The target is a MarR-type helix-turn-helix protein from an unclassified Curtobacterium, possibly one domain of a longer chain. Its site is a helical stretch, rich in alanine and threonine, together with a nearby loop. The binder is a nanobody, numbered sequentially along its chain.

Target sequence: MESSRAETIETLLVSVNRLIRTAVQATGTTTSPAVWRTLGILETDQPLRVGELATASRVSQPTMTRLVGGMLDDGLVSRSVDPDDSRGQRIGITDAGRAHLLAWRATLTRTVGPVFADLDDDQWDVLHEASALIATRTRTEIPA

Starting nanobody: EVQLVESGGGLVQAGGSLRLSCVASGIAIEESAMAWYRQPPGNERDWVATIVRDETFYADSVKGRFTVSRDNAKNTLYLQMNSLEPEDTATYYCWDMFGRIWGQGTLVTVSS

Co-folded model of the target and the binder:
Amino acid sequence: MESSRAETIETLLVSVNRLIRTAVQATGTTTSPAVWRTLGILETDQPLRVGELATASRVSQPTMTRLVGGMLDDGLVSRSVDPDDSRGQRIGITDAGRAHLLAWRATLTRTVGPVFADLDDDQWDVLHEASALIATRTRTEIPA
Amino acid sequence: EVQLVESGGGLVQAGGSLRLSCVASGIAIEESAMAWYRQPPGNERDWVATIVRDETFYADSVKGRFTVSRDNAKNTLYLQMNSLEPEDTATYYCWDMFGRIWGQGTLVTVSS
């Protein structure tokens, strides 16, 4: 019984990771996954300092500084002066960034869709329930 | 193979309007993320507008003046440009994120 649950969790983790890797490879993009993760964090939590953003995106601060520089150049994010620290800056997402993030998610969905195209309604119901459960459980780790 | 063909550019006086078209083949544009970019003379390409699913997004410089839309039956992306200013002078490009394909561009010249 308990080993069956462990096997289920392992299968879930391995399979989702494979699905994501395959979808990203199929898009042919050279854009770092950290860019999409960072835009997603900003969509809900902007504005953030670069250090806060690095922590949330699970990358080093030097890496985040480089990523933010590129996103600024592409117009995906904006910066403002931190009123409490004139050497600091706060990063927010622009409409271009939100458009880019939504377009990326649509690209992944279209890439993955054929994998599940032959499922029937009952099987789609299973996927729907599973995805909703996972979304709920992973969301609760962020809010205080 | 994805192909995008822009048309509708031309010379217009400030305050005028133009509608650009981008006819796509090789994709269904309603299932893609489509965008307009523009390249002013001697400058880099700037993002103008994006349509994905039922959402539209605009650069601040064109908000309220430009409208992106699509006609799924004709597989055509549109950019309605109103209240044109000399600063809108550029070559306008259609872009498909899935195919990573640019069209050939259509020149818009806005005279004062």

All structures and binding effects here, however plausible, are computed rather than measured.

The site runs from the target's Asp95 to Thr111 and takes in Thr27 to Thr29. Each round modifies the reference, the best design so far.

## Round 1: position 32

If serine 32 to asparagine is engineered into CDR1, the target is predicted to find the binder an essentially unchanged partner. Serine makes no steady contact, whereas asparagine hydrogen-bonds to the target's Arg110. The bond may merely replace one to water, and serine stays.

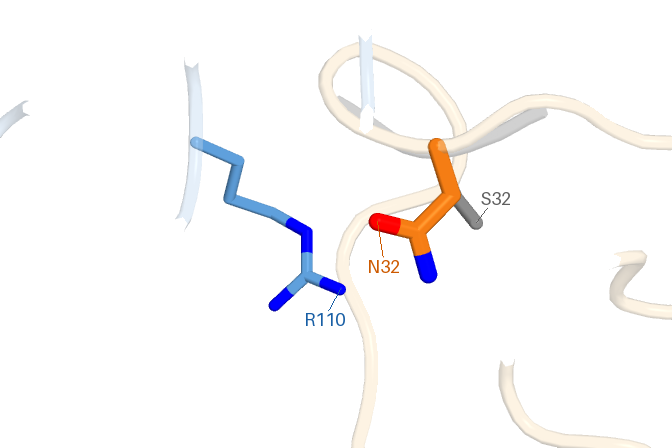
Serine 32 to asparagine beside Arg110, with the old side chain gray, the new one orange and the target blue. Throughout, dashed lines are the polar contacts of just the one model drawn; a bond that most other predictions lack is treated as absent in the text.

## Round 2: positions 33, 52, 53 and 58

Engineered together, alanine 33 to leucine, valine 52 to tryptophan, arginine 53 to methionine and tyrosine 58 to arginine greatly loosen predicted binding. The first three originally rest on the target's Ala103, Leu102 and Ala106, while the fourth grazes Asp95. No reliable complex emerges; crowding is plausible, but no single replacement can be blamed.

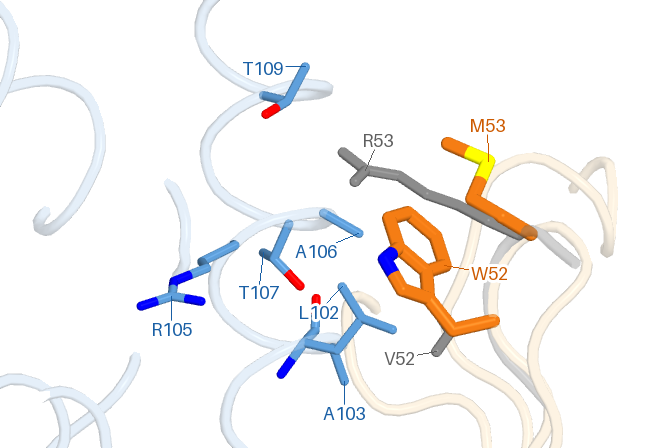
Valine 52 to tryptophan and arginine 53 to methionine, overlaid on the earlier pose near Leu102 and Ala106.

## Round 3: position 52

With valine 52 to isoleucine, the binder is expected to bind less tightly. Valine in CDR2 lies against the target's Leu102, and adding one carbon leaves the pose uncertain. The fit seems already snug.

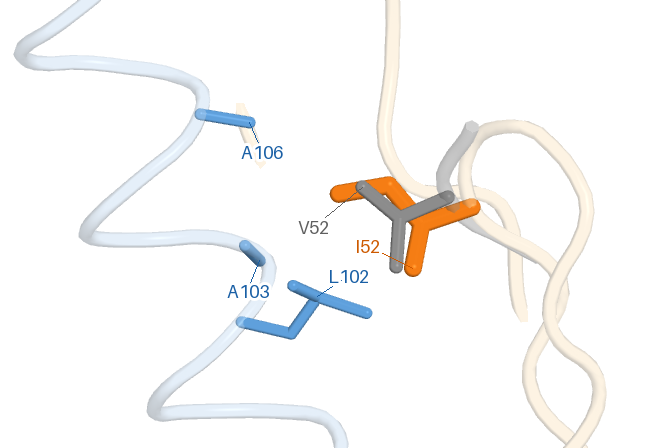
Valine 52 to isoleucine near Leu102, Ala103 and Ala106.

## Round 4: position 55

Glutamate 55 to arginine is probably indistinguishable from the reference in predicted binding. Glutamate only brushes the target's Leu102, while arginine lies against it. Neither this contact nor the reversed charge brings a clear gain, so glutamate stays.

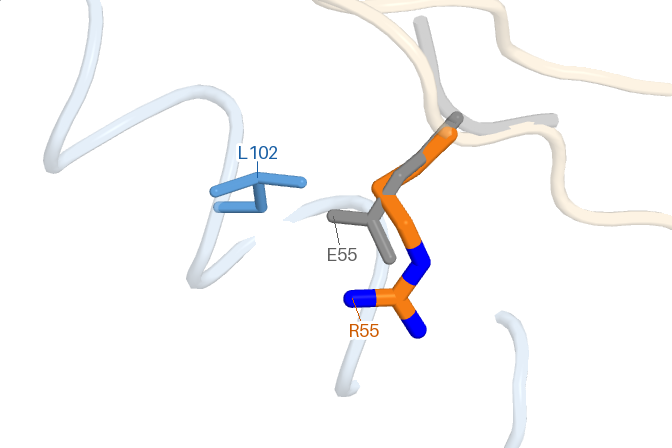
Glutamate 55 to arginine beside Leu102.

## Round 5: position 97

Once methionine 97 to phenylalanine is in CDR3, predicted affinity is higher. Methionine touches the target's Ala103 and Trp104, the ring only Ala103. The contacts do not explain the gain, though a rigid ring may cover alanine at less cost in flexibility. This design becomes the reference.

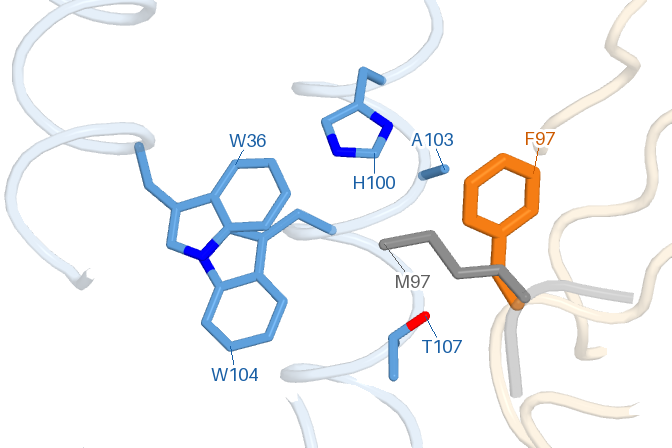
Methionine 97 to phenylalanine near Ala103 and Trp104.

## Round 6: positions 27, 31, 97 and 100

With isoleucine 27 to tyrosine, glutamate 31 to alanine, phenylalanine 97 to histidine and arginine 100 to glutamine, modelled engagement likely remains steady. Position 27 recedes from the target's Arg110, position 31 loses its salt bridge there, and position 100 leaves the target's loop. Histidine still covers Ala103. The binder's Ser32 gains a hydrogen bond to Arg110, and its Asp60 no longer crowds the like-charged Asp95. Gains and losses may cancel, and the reference stands.

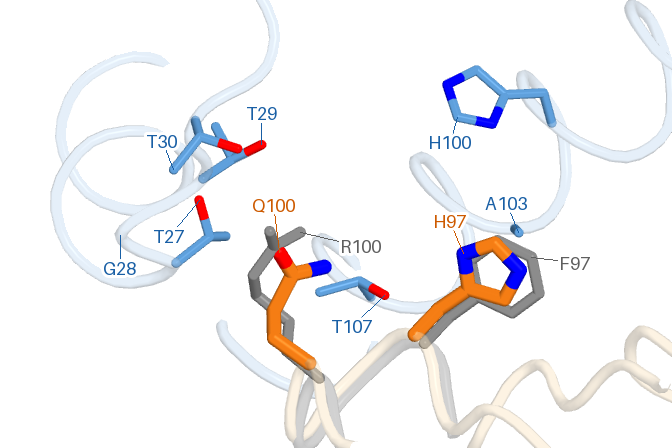
Phenylalanine 97 to histidine and arginine 100 to glutamine near Ala103 and Thr27 to Thr29.

## Round 7: positions 27, 32, 53 and 100

If isoleucine 27 to valine, serine 32 to tryptophan, arginine 53 to tyrosine and arginine 100 to isoleucine are introduced, the target should find a far looser partner in the model. In the reference, the binder's Arg53 rests on Ala106 and hydrogen-bonds to Thr109, while its Ile27 and Ser32 meet Arg110. The variant has no dependable pose, perhaps because two new rings obstruct the helix.

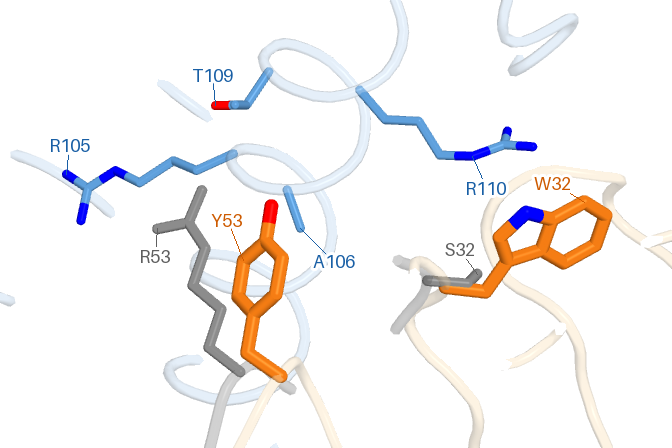
Arginine 53 to tyrosine and serine 32 to tryptophan near Ala106, Thr109 and Arg110.

## Round 8: position 57

Engineered into the reference, phenylalanine 57 to threonine sharply loosens predicted binding. The CDR2 ring spans the target's Arg98, Ala99 and Leu102, whereas threonine scarcely reaches Asp95 and Ala99. The binder's Arg53 also loses its bond to Thr109. A small polar side chain apparently cannot replace this broad nonpolar cover.

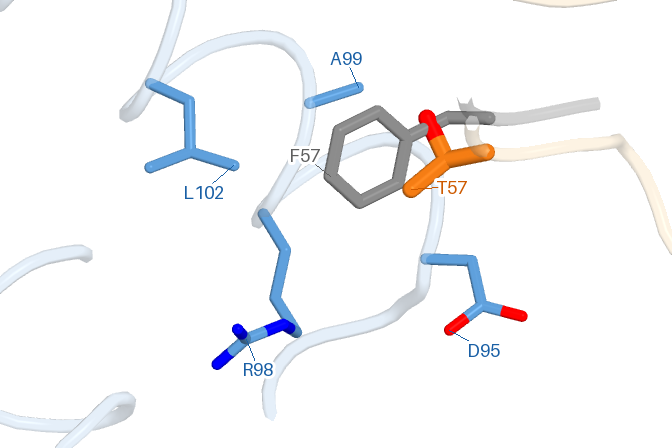
Phenylalanine 57 to threonine near Arg98, Ala99 and Leu102.

## Round 9: position 98

With phenylalanine 98 to tyrosine, the binder is expected to bind more tightly. Both CDR3 rings lie against the target's Arg110, and the bond from the binder's Arg53 to Thr109 disappears. The contacts leave the gain unexplained, although a hydroxyl may suit these polar surroundings. Tyr98 joins Phe97 in the reference.

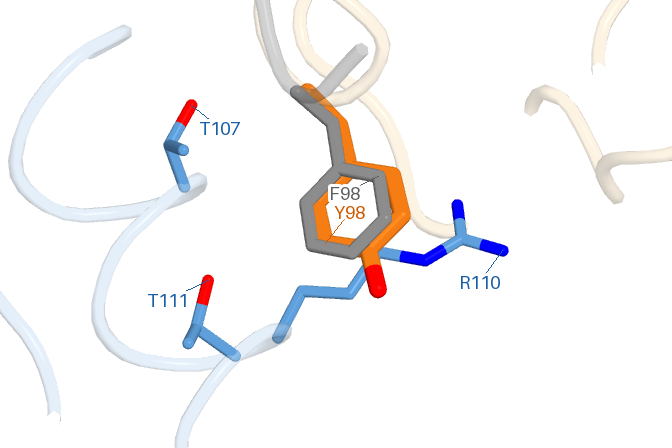
Phenylalanine 98 to tyrosine near Thr107, Arg110 and Thr111.

## Round 10: position 32

Serine 32 to valine is predicted to bind much like the reference. Serine, which now hydrogen-bonds to the target's Arg110, gives way to a side chain that only skims it. The binder's Ala28 loses its backbone bond to Arg110, while Tyr98 gains contact with Thr107. Serine's bond appears dispensable, but the replacement is not kept.

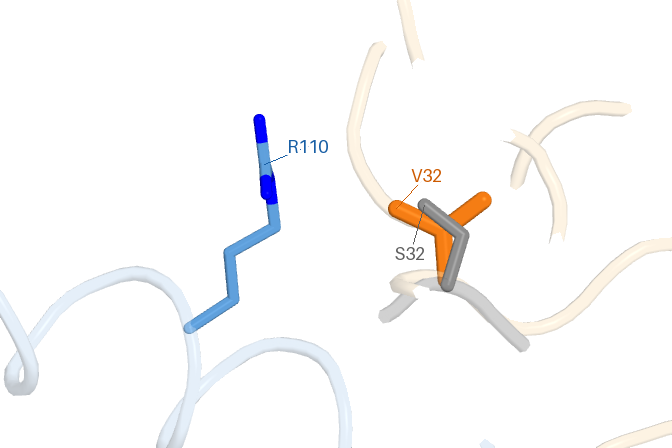
Serine 32 to valine beside Arg110.

## Round 11: positions 33, 53, 55 and 98

Once alanine 33 to proline, arginine 53 to tyrosine, glutamate 55 to lysine and tyrosine 98 to phenylalanine are present, predicted affinity is much lower. The binder shifts: Tyr53 meets the target's Thr107 and Arg110, and Phe98 moves toward Thr27 and Trp104. Proline retains Ala103, but position 55 loses the salt bridge it makes to Arg98 in the reference. Several CDR1 contacts with Arg110 vanish, and new ones elsewhere evidently do not compensate.

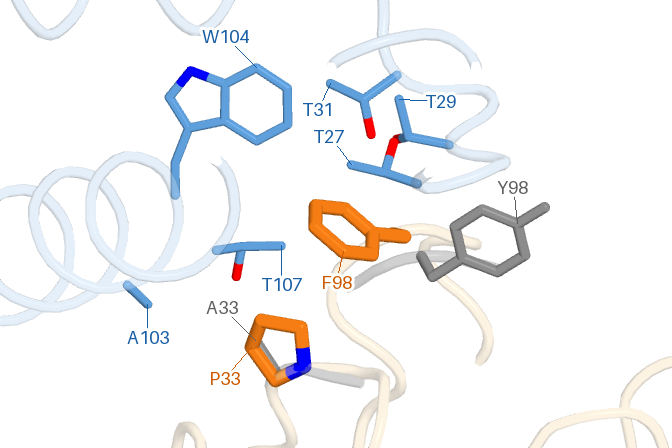
Tyrosine 98 to phenylalanine and alanine 33 to proline near Thr27, Ala103 and Trp104, with the old binder overlaid on the new pose.

## Round 12: positions 31, 32, 97 and 98

With glutamate 31 to aspartate, serine 32 to arginine, phenylalanine 97 to proline and tyrosine 98 to arginine, modelled engagement likely fades severely. No trustworthy pose remains. The rings covering the target's Ala103 and Arg110 are gone, and two positive charges arrive at positions facing Arg110; either change could contribute.

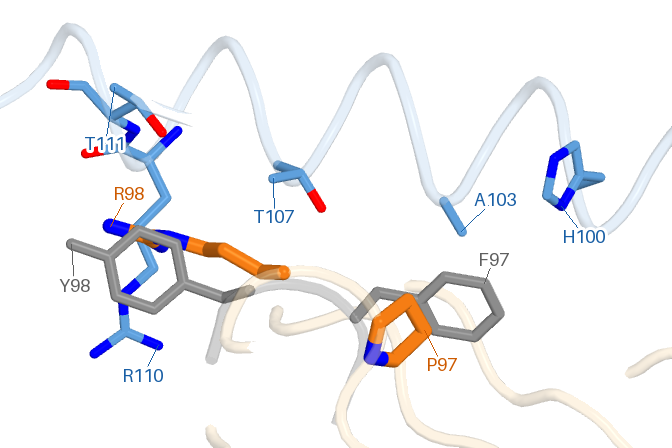
Tyrosine 98 to arginine and phenylalanine 97 to proline, overlaid on the earlier pose near Ala103 and Arg110.

## Round 13: position 55

If glutamate 55 to tryptophan is introduced, the target is predicted to find a looser partner. A salt bridge to the target's Arg98 is exchanged for contact with Leu102. Since arginine is tolerated here, the ring's bulk or hydrophobicity may matter more than the lost negative charge.

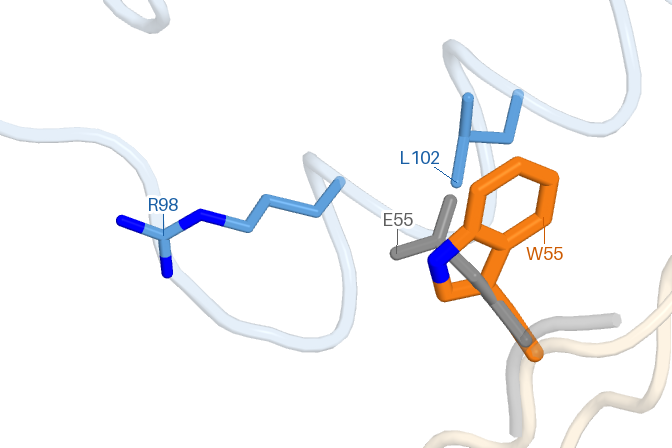
Glutamate 55 to tryptophan near Arg98 and Leu102.

## Round 14: position 53

Engineered alone, arginine 53 to tyrosine greatly loosens predicted binding. The side chain leaves the target's Ala106 for Thr107 and Arg110, and the binder shifts, pulling its Ile27, Ala28 and Glu31 off Arg110. This replacement thus suffices for a disruption like that of round 11, perhaps because a rigid ring cannot lie where flexible arginine does.

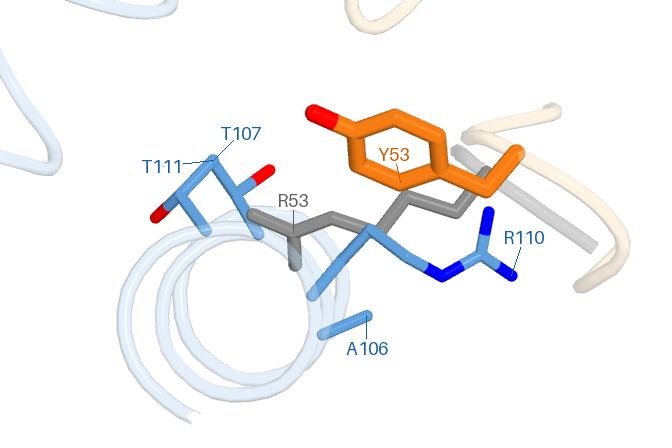
Arginine 53 to tyrosine near Ala106, Thr107 and Arg110, with the old binder overlaid on the new pose.

## Round 15: position 98

With tyrosine 98 to glutamine, the binder is expected to bind less tightly. Glutamine keeps contact with the target's Arg110, adds a hydrogen bond to it and touches Thr107, but the binder's Ile27 and Ala28 lose Arg110. An aromatic face seems worth more here than the extra bond.

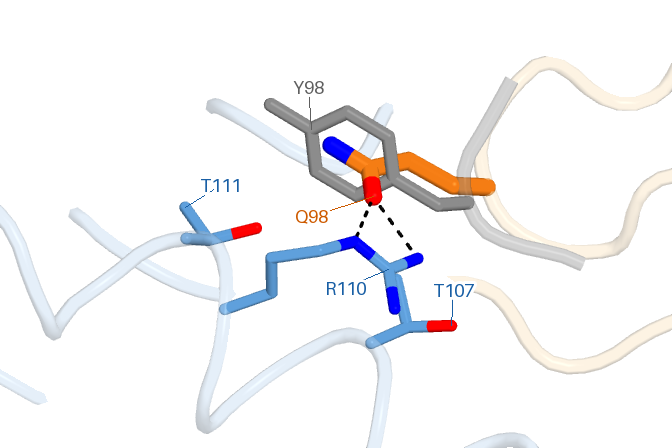
Tyrosine 98 to glutamine near Thr107 and Arg110.

## Round 16: position 52

Valine 52 to leucine is probably far looser than the reference, by prediction. Leucine reaches the target's Ala106 as well as Leu102, while the binder's Arg53 loses Ala106 and its Ala28 loses Arg110. As with isoleucine, the extra carbon seems more than this position can accommodate.

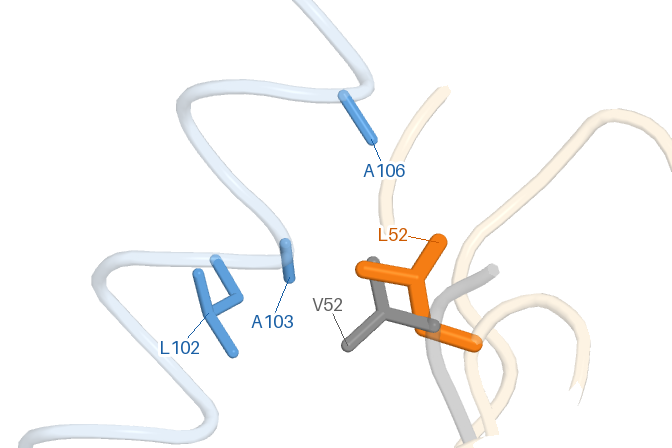
Valine 52 to leucine near Leu102, Ala103 and Ala106.

## Round 17: position 32

Once serine 32 to arginine is in the sequence, predicted affinity is far lower. Arginine finds no stable partner, the pose shifts, and the binder's Ile27, Ala28 and Glu31 all leave the target's Arg110. Valine shows that serine's hydrogen bond can be spared, so size or charge repulsion is the likelier cause.

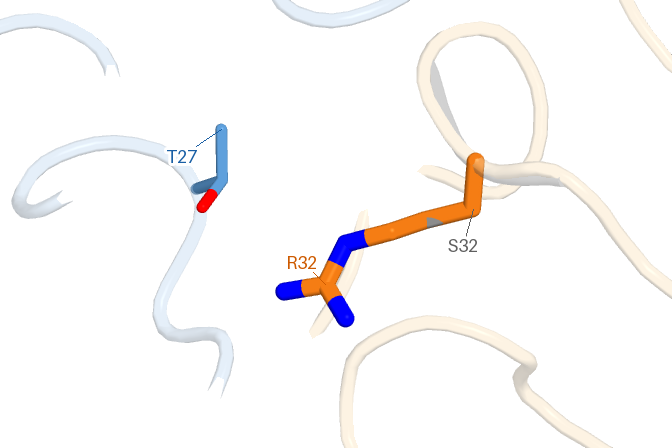
Serine 32 to arginine with the target's Thr27, the old binder overlaid on the new pose.

## Round 18: positions 28, 32, 33 and 55

With alanine 28 to glycine, serine 32 to asparagine, alanine 33 to glycine and glutamate 55 to lysine, modelled engagement likely intensifies. Positions 28 and 32 keep their hydrogen bonds to the target's Arg110, Gly33 lightly touches Ala103 and Ala106, and Lys55 trades the Arg98 salt bridge for contact with Leu102.

The binder's Ile27 and Glu31 release Arg110, but its Trp47 gains Asp95, Tyr98 gains Thr107, and Arg100 bonds to the backbone of Thr27. The glycines may let CDR1 settle differently, though no replacement can be credited alone. All four are kept.

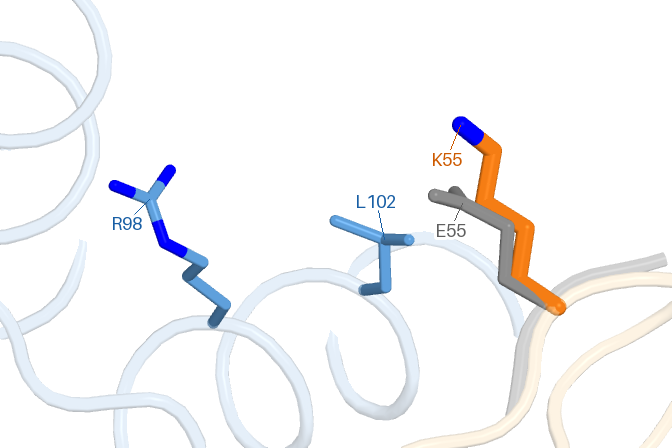
Glutamate 55 to lysine near Arg98 and Leu102.

## The resulting design

The best design overall combines rounds 5, 9 and 18, and is predicted to bind far better than the starting nanobody.

Final nanobody: EVQLVESGGGLVQAGGSLRLSCVASGIGIEENGMAWYRQPPGNERDWVATIVRDKTFYADSVKGRFTVSRDNAKNTLYLQMNSLEPEDTATYYCWDFYGRIWGQGTLVTVSS

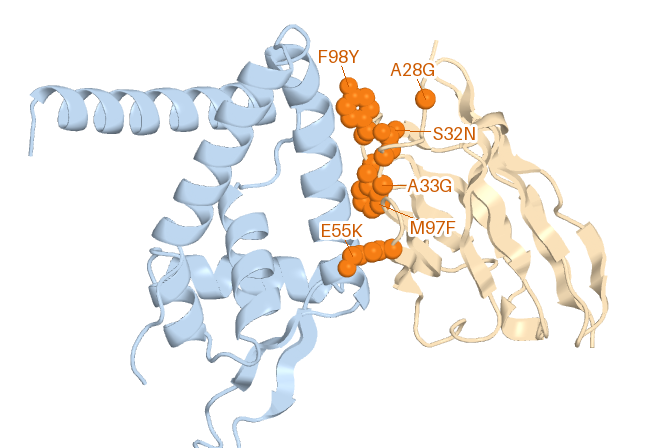
The final complex, with the target pale blue, the binder pale orange and side chains that differ from the start as orange spheres.

The predictions favor aromatic cover along the target's helix: the binder's Phe57 over Arg98, Ala99 and Leu102, its Phe97 over Ala103, and its Tyr98 against Thr107 and Arg110. Compact Val52 suits the surface at Leu102 and Ala103. Around this core, the binder's Gly28 backbone and Asn32 hydrogen-bond to Arg110, its Arg100 bonds to the target's loop backbone, and its framework Trp47 and Lys63 meet Asp95. Position 32 accepts small uncharged residues, and position 55 accepts flexible side chains of either charge.

The predictions disfavor enlarging position 52, putting tyrosine at 53, tryptophan at 55 or arginine at 32, and exchanging the rings at 57 or 98 for smaller polar groups. On this target, modelled binding appears to depend more on shape and undisturbed seating than on any added hydrogen bond.